# Binding the Acidic Face of a Glyoxalase: Side-Chain Swaps in an Antibody Fv

## The two chains and the site

The target is a glyoxalase from Lachnospiraceae, and the sequence shown may be only one domain of it.

Target sequence: MVYDKKVLQVFLKNQGKLFDESVADSLEEADEFLDDCCAQVCDSKKALVKYMKDNLDCGGMSDSEILDSAEVFDIGDGRYLVVEG

The binder is an antibody Fv, with a heavy chain (HC) and a light chain (LC), each numbered sequentially from its first residue.

Starting binder: VH: EVQLVESGGALVQPGRSLRLSCAASGFTGRILFMHWVRQAPGKGLEWVSGILWFRGRTGYADSVKGRFTISRDNAKNSLYLQVNSLRAEDTALYYCVKQGTYGRLSGSGQSGGMYWGQGTLVTVSS VL: DIVMTQFPLSLPVTPGEPASISCRSSQSLLDKYGNNLLDWYLQKPGQSPQLLIYLASNRASGVPDRFSGSGSGTDFTLKISRVEAEDVGVYYCMQSLSSRTFGQGTRLEIK

Predicted complex (target, then binder):
């Protein structure tokens, strides 16, 4: 497994905010999907904002808009998962 | 540039079969969901079938269930629609469609919406 | 299947004036994340459809800001603040909550 179980569970529960149908239905499928997408786990809000601005060209988005993006999943332990579709 | 090129449409008699093809190229993001949408001459748009590229999960409109089969070939970046037992009401321009995600980031592939090919015409007439 | 109903079906407009198109679904299009799974498309004469609005109110990339979408649940509206000649075509709403279904289309024409 490339991603830890907590990250996978959050993605499985919330994937519908980014995709209009389920892309994964198990921990194993989620791990494979996120690995295929090169999904990024950021260890803090600051790291998330820096990652998004450095790598995804957020062009003029506020920190609040970045956090509300469909690509951003709040893990609930201070970490964030970024999924590109 | 993004391109979707359909082929395989023809004039055929009722009860015959065709295989429609769509070659996809030029995408910077992942191809996750592809669809076939048809438009009868002078009529509106009708969704026909969809496929989740990653897992091959499929869906069909009631009007075509049991007669049409959607499939894909990852190695060729190609989408197919096998259309069997064709009826006059299946006469339409068939579009290959790639659906984006609800994402808004420029690096995440195509934000919301669909990229449409130019279509391939199927005419069912005796 | 979710039935999508558009009104009006024909919309003649004088250039420079506003236009409004309504779309109603047979059931709510609101998903568990608070998103309304409703898109708007324009099919210009002789062209494939193109996306204007997704998730009821988000403009697609490259779409002029004279286009706006609103609504929630079962009732949705596409507005064009000032119609231009290039806006001629057939407008469709589409739901993606359960399968996908399109409205009948609204033909926008210049008077």
């Amino acid at each position: 497994m490339v991603y830890d179980k907590k990250v996978l569970q959050v993605f499985l529960k919330n994937q519908g905010k980014l995709f209009d149908e389920s892309v994964a239905d198990s921990l194993e499928e989620a791990d494979e999907f996120l690995d295929d997408c090169c999904a990024q786990v950021c260890d803090s809000k600051k790291a998330l904002v820096k990652y998004m601005k450095d790598n995804l060209d957020c062009g003029g988005m506020s920190d609040s808009e970045i956090l509300d993006s469909a690509e951003v999943f709040d893990i609930g332990d201070g970490r964030y998962l970024v999924v590109e579709g | 540039e993004v391109q979707l090129v359909e082929s395989g449409g023809a004039l055929v008699q009722p009860g015959r079969s065709l295989r429609l093809s769509c070659a996809a190229s030029g995408f910077t993001g992942r191809i996750l969901f592809m669809h076939w949408v048809r438009q009868a001459p002078g009529k509106g748009l009708e969704w026909v079938s969809g496929i989740l590229w990653f897992r091959g999960r499929t869906g069909y409109a009631d009007s075509v269930k049991g007669r049409f089969t959607i499939s894909r070939d990852n190695a060729k970046n190609s989408l197919y629609l096998q259309v069997n037992s064709l009826r006059a009401e299946d006469t339409a321009l068939y579009y290959c469609v790639k659906q984006g995600t609800y994402g808004r980031l420029s690096g995440s592939g195509q934000s919301g919406g669909m990229y449409w090919g130019q279509g391939t015409l199927v005419t069912v007439s005796s | 299947d979710i039935v999508m109903t558009q009104f009006p079906l024909s919309l003649p407009v004088t250039p420079g004036e506003p236009a409004s198109i309504s779309c109603r679904s047979s059931q709510s299009l609101l998903d568990k994340y608070g998103n309304n799974l409703l898109d708007w498309y324009l099919q210009k004469p002789g062209q494939s459809p193109q996306l204007l609005i997704y998730l009821a109110s988000n403009r697609a990339s490259g779409v002029p800001d004279r286009f706006s979408g609103s609504g929630s649940g079962t009732d949705f509206t596409l507005k064009i603040s000032r119609v231009e000649a290039e806006d001629v075509g057939v407008y469709y709403c589409m739901q993606s909550l359960s399968s996908r279904t399109f409205g009948q289309g609204t033909r926008l024409e210049i008077k």

The site combines three kinds of surface. Target acids D20, E21, D25, E29, E32 and D36 surround a greasy strip of L18, F19, V23 and F33. M52, L56, C58 and M61 form a second nonpolar patch beside E71. Around K13 to K17, the target offers lysines and exposed backbone.

In the starting design, HC arginines R30, R55 and R57 and LC R100 face the acids, HC L105 covers the second patch, and LC Y33 meets the K13 to K17 segment. All structures and outcomes here are computed, not measured, and real binding may differ. Each trial is compared with the reference, the best design so far.

## CDR-H1, CDR-H3 and the light-chain tyrosine

The first trial combines HC swaps R30G, G107T and S108R. In the reference, R30 forms a salt bridge with target D36 and packs against C37. G107 only grazes L56 and E84, while S108 packs on E84. Predicted binding is essentially unchanged, and the reference stays. G30 makes no steady contact, T107 now packs on L56, and R108 stays only loosely near C37 and E84. The lost salt bridge may be offset by the other swaps, but the trial cannot separate them.

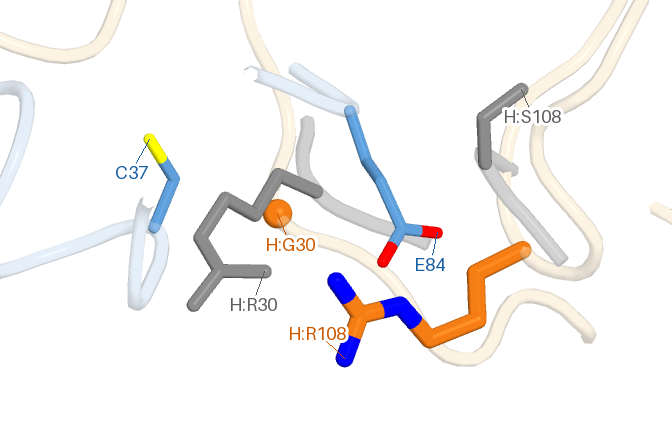
HC swaps R30G and S108R, with target C37 and E84 in blue, the old side chains in gray and the new ones in orange; the old binder is laid onto the new pose. The close-ups each come from a single predicted structure, whose polar contacts are dashed; a bond that most other predictions lack is treated as absent in the text.

The next trial joins HC R57N and S106Y to LC Y33H. R57 forms a salt bridge with target D25 and hydrogen-bonds to the backbone of S22; S106 lies loosely near D57. LC Y33 hydrogen-bonds to the backbone of K13 and G16 and packs on N14, G16 and K17. The variant scores far below the reference, which is kept. The model finds no reliable placement for it, so its new contacts cannot be read. One possibility is that the smaller, more polar histidine covers the K13 to K17 segment less well.

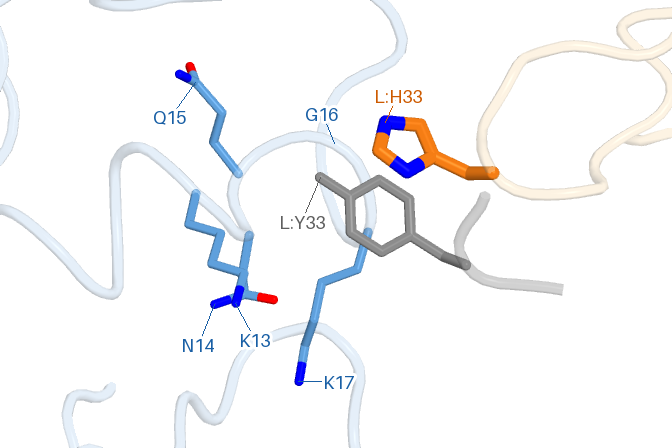
LC swap Y33H, with target residues K13, N14, Q15, G16 and K17.

LC Y33 changes again in a trial of HC L105Y with LC Y33K. L105 packs on target M52, L56, C58 and E71, and its backbone hydrogen-bonds to E71. Predicted binding is again greatly reduced, the pose is again unreliable, and the reference stands. A lysine placed near target K13 and K17 would probably meet like charge, though L105Y may contribute just as much.

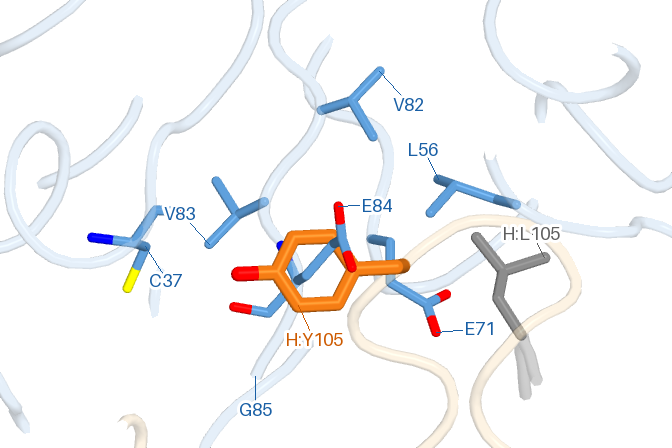
HC swap L105Y, with target residues C37, L56, E71, V82, V83, E84 and G85; the variant is laid onto the earlier design's pose.

## Heavy-chain loops over F19, V23 and E32

This trial pairs HC L52M with Q99F. L52 packs on target V23, and Q99 hydrogen-bonds to D20. The pair scores level with the reference, which does not change. M52 keeps the V23 contact, as expected of one flexible nonpolar side chain replacing another. F99 settles on nothing.

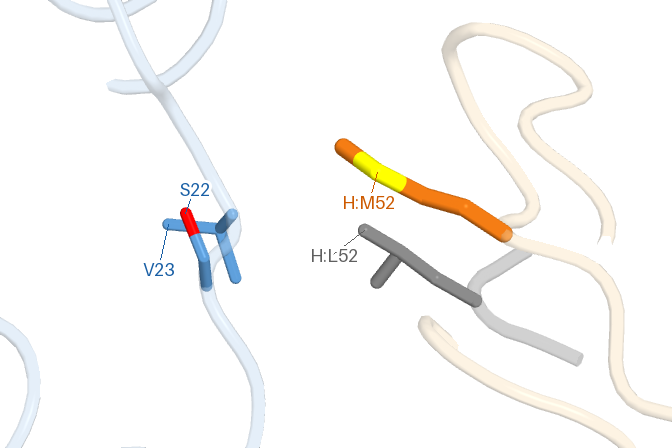
HC swap L52M, with target residues S22 and V23.

HC L32W and R57N come next. L32 packs on target F19, F33 and G85, while R57 bonds to D25 and the S22 backbone as before. Affinity is expected to stay about the same, so the reference carries over. W32 packs on F19 and V23, HC F33 loses its V23 contact, and N57 touches nothing steadily. Asparagine lacks the charge to replace the salt bridge; the retained aromatic contact may compensate.

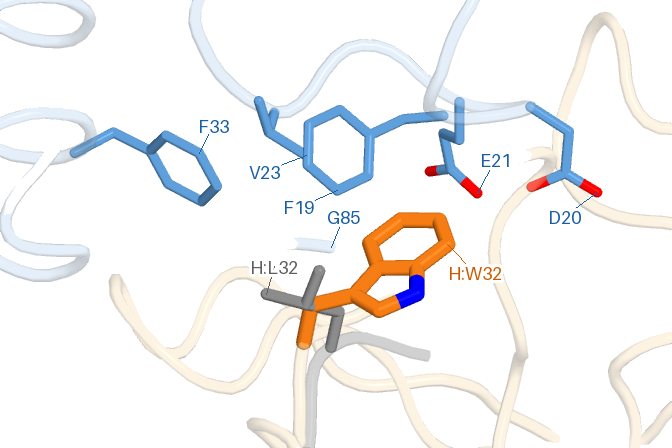
HC swap L32W, with target residues F19, D20, E21, V23, F33 and G85.

In the following trial, HC R55W is joined by S106A. R55 packs on target E29 and forms a salt bridge with E32; S106 remains loosely near D57. Again there is no real difference in score, and neither swap is carried forward. W55 packs on E29 and E32 and hydrogen-bonds to the V23 backbone, while A106 packs on D57. HC R57 gives up the S22 backbone for a salt bridge with E29, which may help balance the charge lost at position 55.

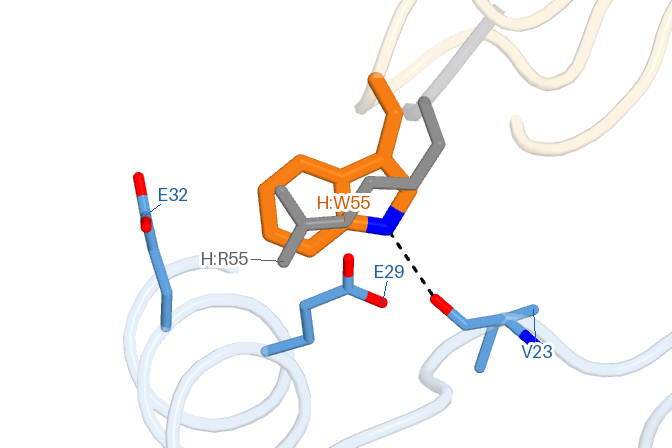
HC swap R55W, with target residues V23, E29 and E32.

HC L32R, L105Y and G107V then change together. L32 lies on F19, F33 and G85, L105 covers the M52 patch, and G107 skims L56 and E84. The triple falls far below the reference and is dropped. No dependable pose emerges, so contacts cannot assign the blame. Placing a charged arginine against the greasy F19 and F33 surface is one plausible cost.

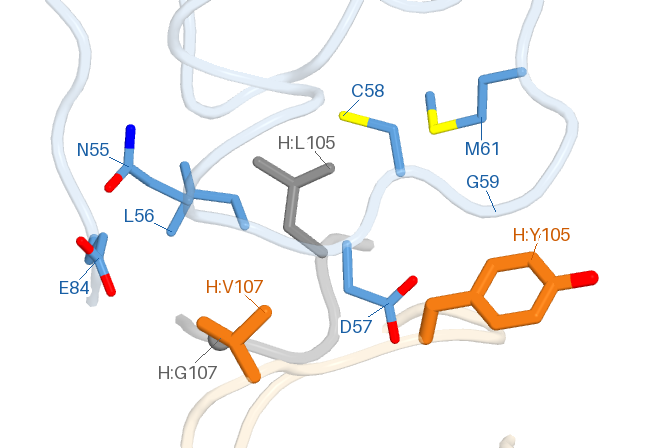
HC swaps L105Y and G107V, with target residues N55, L56, D57, C58, G59, M61 and E84; the variant is laid onto the earlier design's pose.

The next triple, HC L32I, F33V and F54Y, also starts from L32 on F19, F33 and G85. HC F33 packs on target E21 and V23, and F54 on E32, F33 and D36. Predicted binding is unchanged to any useful degree, and the reference remains. I32 keeps F19 and F33, V33 keeps only E21, and Y54 keeps only F33; HC Y102 also releases F19. The surviving nonpolar contacts may suffice, although the contact list alone would suggest a loss.

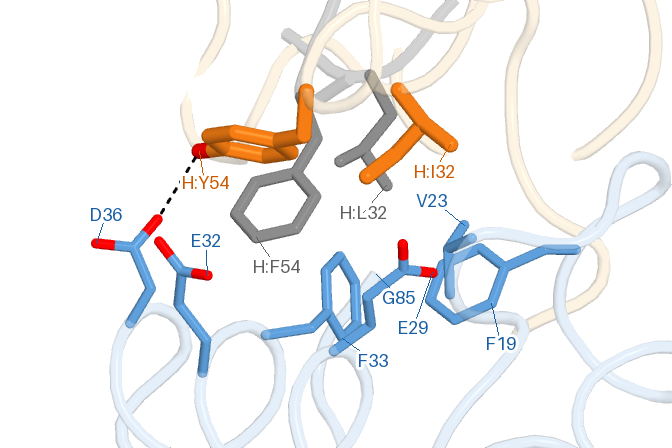
HC swaps L32I and F54Y, with target residues F19, V23, E29, E32, F33, D36 and G85.

## The V23 contact and the charged edges

HC L52F is tried with LC Y33F. L52 packs on target V23; LC Y33 holds the backbone of K13 and G16 and packs along N14, G16 and K17. This pair scores above the reference and replaces it. HC F52 still packs on V23, and LC F33 packs on K13, N14 and G16 without the tyrosine's hydrogen bonds. The larger ring at position 52 may cover more nonpolar surface, but the gain belongs to the pair.

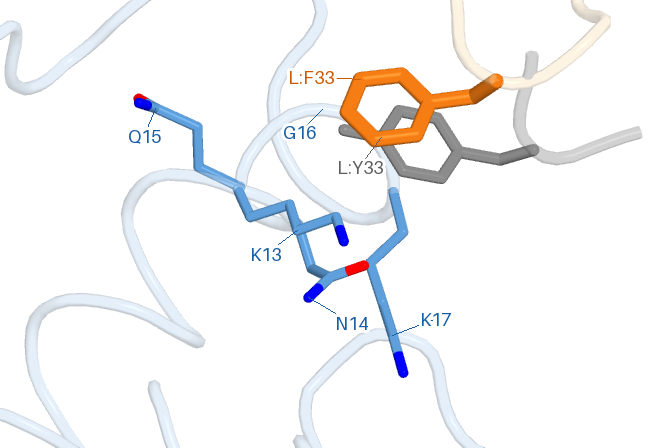
LC swap Y33F, with target residues K13, N14, Q15, G16 and K17.

On this new reference, HC R55L is paired with LC S96E. R55 packs on E29, hydrogen-bonds to its backbone and forms a salt bridge with E32, while S96 sits loosely by D20. The variant is expected to reduce affinity, and the reference is retained. L55 keeps only packing on E29, and E96 brings negative charge close to target D20. HC R57 gains a salt bridge with E29, but the net change in charge probably disfavors this acidic surface.

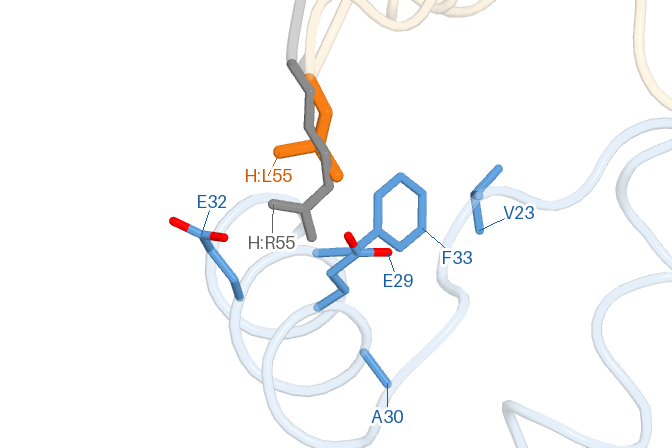
HC swap R55L, with target residues V23, E29, A30, E32 and F33.

HC R30H and LC R100Y address two acidic spots at once. HC R30 bridges to D36 and packs on C37; LC R100 forms salt bridges with D20 and E21. Predicted binding is reduced, and both arginines stay in the reference. H30 hydrogen-bonds to D36 and its backbone and still packs on C37, while Y100 packs on and hydrogen-bonds to E21. Polar contact remains, so the loss may reflect weaker charge pairing.

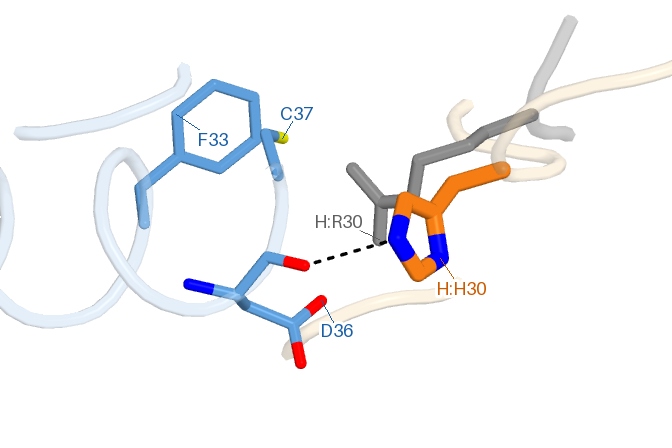
HC swap R30H, with target residues F33, D36 and C37.

The next pair is HC F33Y and T101S. F33 packs on E21 and V23, and T101 on L18, F19 and G85. The pair scores below the reference and is set aside. Y33 hydrogen-bonds to E21 and to the S22 backbone but no longer packs on V23, while S101 keeps all three contacts. LC F33 gains Q15, and HC Q99 loses its packing on D20. Lost nonpolar cover at V23 is a possible cause, though the contacts do not settle it.

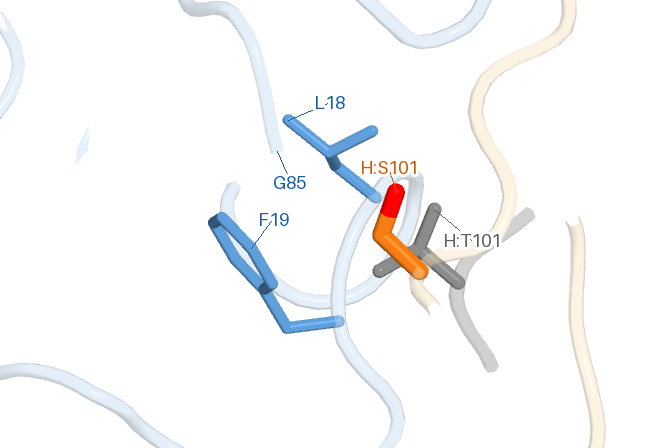
HC swap T101S, with target residues L18, F19 and G85.

## The M52 and E71 patch

Here HC F52W, L105I and S108N are swapped together. F52 packs on V23; L105 packs on M52, C58, M61 and E71, with its backbone bonded to E71; S108 has no steady partner. Predicted binding declines, and the reference is unchanged. W52 keeps V23, and I105 trades M52 for L56 while keeping the backbone bond. HC S106 even gains contacts with E71, E84 and G85. The contacts do not explain the decline.

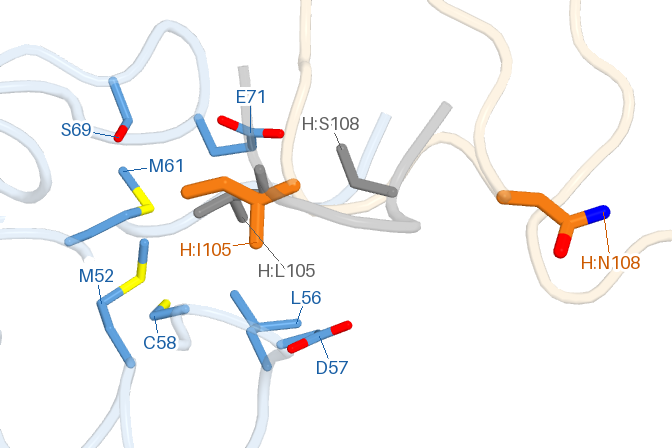
HC swaps L105I and S108N, with target residues M52, L56, D57, C58, M61, S69 and E71.

HC R30F, R55Y and L105G form another triple. R30 bridges to D36, R55 to E32, and L105 fills the nonpolar patch. This variant, too, scores lower and is not kept. F30 packs on F33 and C37, Y55 retains E29 through packing and a backbone hydrogen bond, and G105 retains only its own backbone bond to E71. Two positive charges and a nonpolar side chain are gone, a likely combined cost.

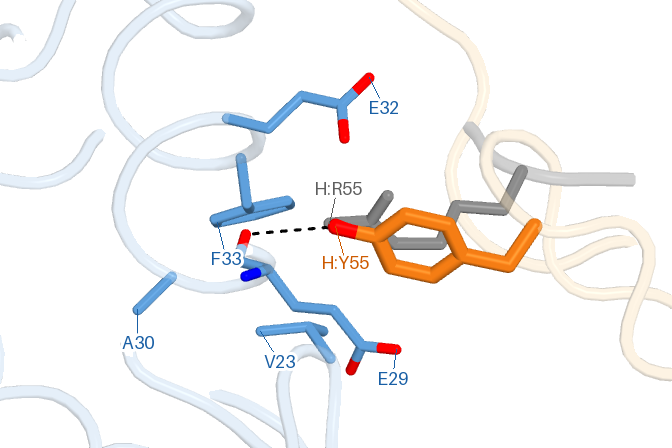
HC swap R55Y, with target residues V23, E29, A30, E32 and F33.

## The K13 to K17 end and neighboring loops

LC K32Q and N35R alter the loop around F33. K32 only brushes target K13, and N35 only brushes G16. Predicted binding improves, and the pair becomes the new reference. Q32 hydrogen-bonds to the K13 backbone; R35 bonds to the backbone of G16 and K17 and packs on K17, while LC F33 lets go of K13. Longer polar reach toward exposed backbone fits the gain, and Q32 also removes a positive charge near K13.

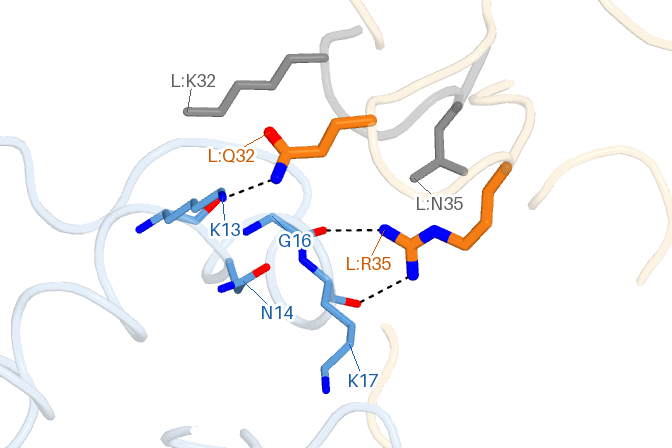
LC swaps K32Q and N35R, with target residues K13, N14, G16 and K17.

The light chain changes again with R35E and R100H. R35 holds the G16 and K17 backbone and packs on K17; R100 forms salt bridges with D20 and E21. The score drops far below the reference, which is kept. E35 makes no steady contact despite the nearby lysines, and H100 retains only a hydrogen bond to E21. Together the swaps remove most of what these two arginines supply, which probably accounts for the drop.

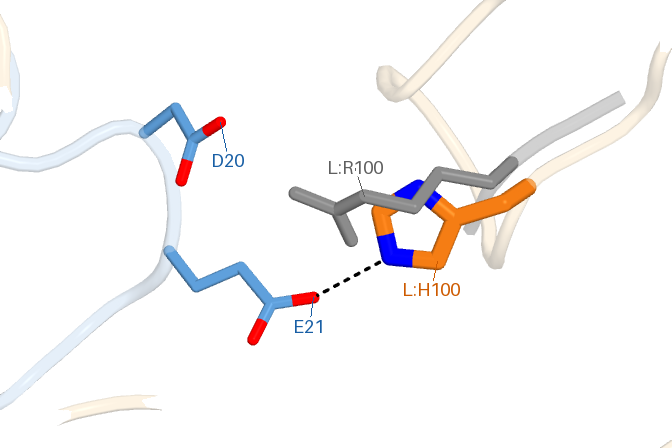
LC swap R100H, with target residues D20 and E21.

HC R30N is then joined by S106A. R30 bridges to D36 and packs on C37, whereas S106 sits lightly by L56 and E84. Affinity is expected to fall, so the reference stays. N30 merely nears D36. A106 packs on D57 and forms a backbone-to-backbone hydrogen bond with it, and HC T101 gains L18. The missing positive charge at position 30 is a reasonable suspect, but not an isolated one.

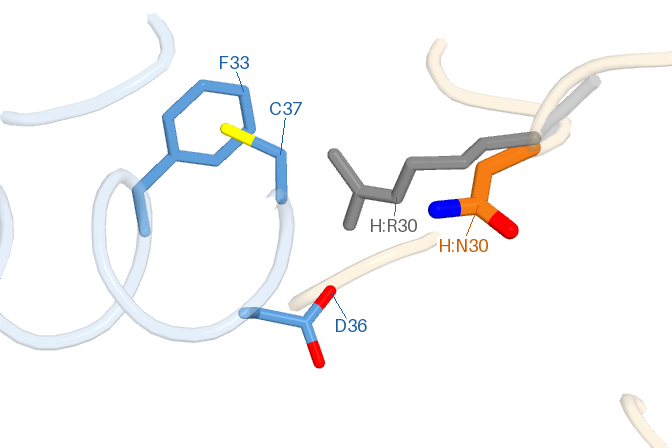
HC swap R30N, with target residues F33, D36 and C37.

The next trial combines HC W53F and T101N with LC S99P. HC W53 and LC S99 have no steady target contact, and T101 packs on F19 and G85. The triple scores above the reference and is carried forward. N101 packs on L18 and G85, while F53 and P99 still touch nothing steadily. The contacts do not explain the improvement, nor show which swap matters.

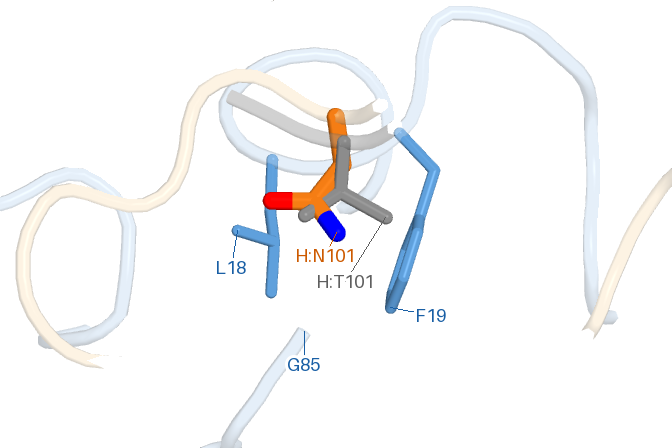
HC swap T101N, with target residues L18, F19 and G85.

## The final design

That triple completes the best design of the series, which is predicted to bind far better than the starting Fv. It carries HC L52F, W53F and T101N with LC K32Q, Y33F, N35R and S99P.

Final binder: VH: EVQLVESGGALVQPGRSLRLSCAASGFTGRILFMHWVRQAPGKGLEWVSGIFFFRGRTGYADSVKGRFTISRDNAKNSLYLQVNSLRAEDTALYYCVKQGNYGRLSGSGQSGGMYWGQGTLVTVSS VL: DIVMTQFPLSLPVTPGEPASISCRSSQSLLDQFGRNLLDWYLQKPGQSPQLLIYLASNRASGVPDRFSGSGSGTDFTLKISRVEAEDVGVYYCMQSLSPRTFGQGTRLEIK

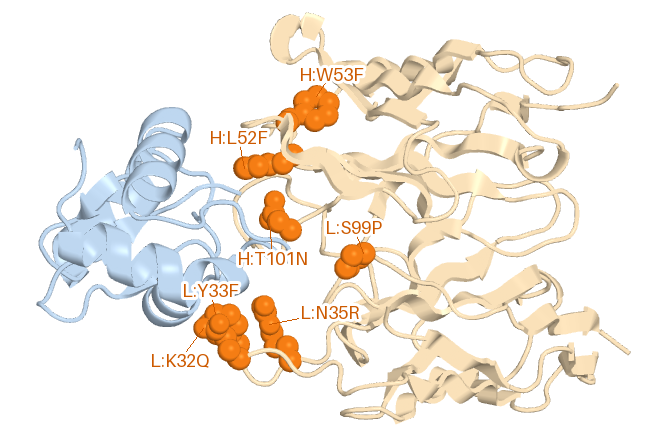
The whole final complex, with the target in pale blue, the binder in pale orange, and the side chains that differ from the start shown as orange spheres.

## What this target wants from a binder

The predictions favor positive charge against the target's acids. HC R55 meets E29 and E32, HC R57 meets D25, and LC R100 meets D20 and E21. Replacing LC R100 accompanies losses in both trials that do so. HC positions 55 and 57 are more tolerant, since R55W and R57N each appear in a trial with no net change. HC R30 suits D36, but R30G also occurs without a net loss, so its value remains uncertain.

Nonpolar side chains suit the center. HC L32, F33 and F54 cover F19, V23 and F33, and L32 accepts tryptophan or isoleucine in mixed trials with little change. At HC 52, leucine, methionine and phenylalanine all keep V23; phenylalanine belongs to an improving pair, tryptophan to a losing triple. HC L105 is best left as leucine: tyrosine, isoleucine and glycine all appear only in losing combinations.

At the K13 to K17 end, phenylalanine at LC 33, flanked by Q32 and R35, is the favored arrangement. What to avoid is lysine or histidine at LC 33, glutamate at LC 35 and, more tentatively, added negative charge near D20 or arginine at HC 32. Because every trial combines swaps, these are preferences to test one at a time.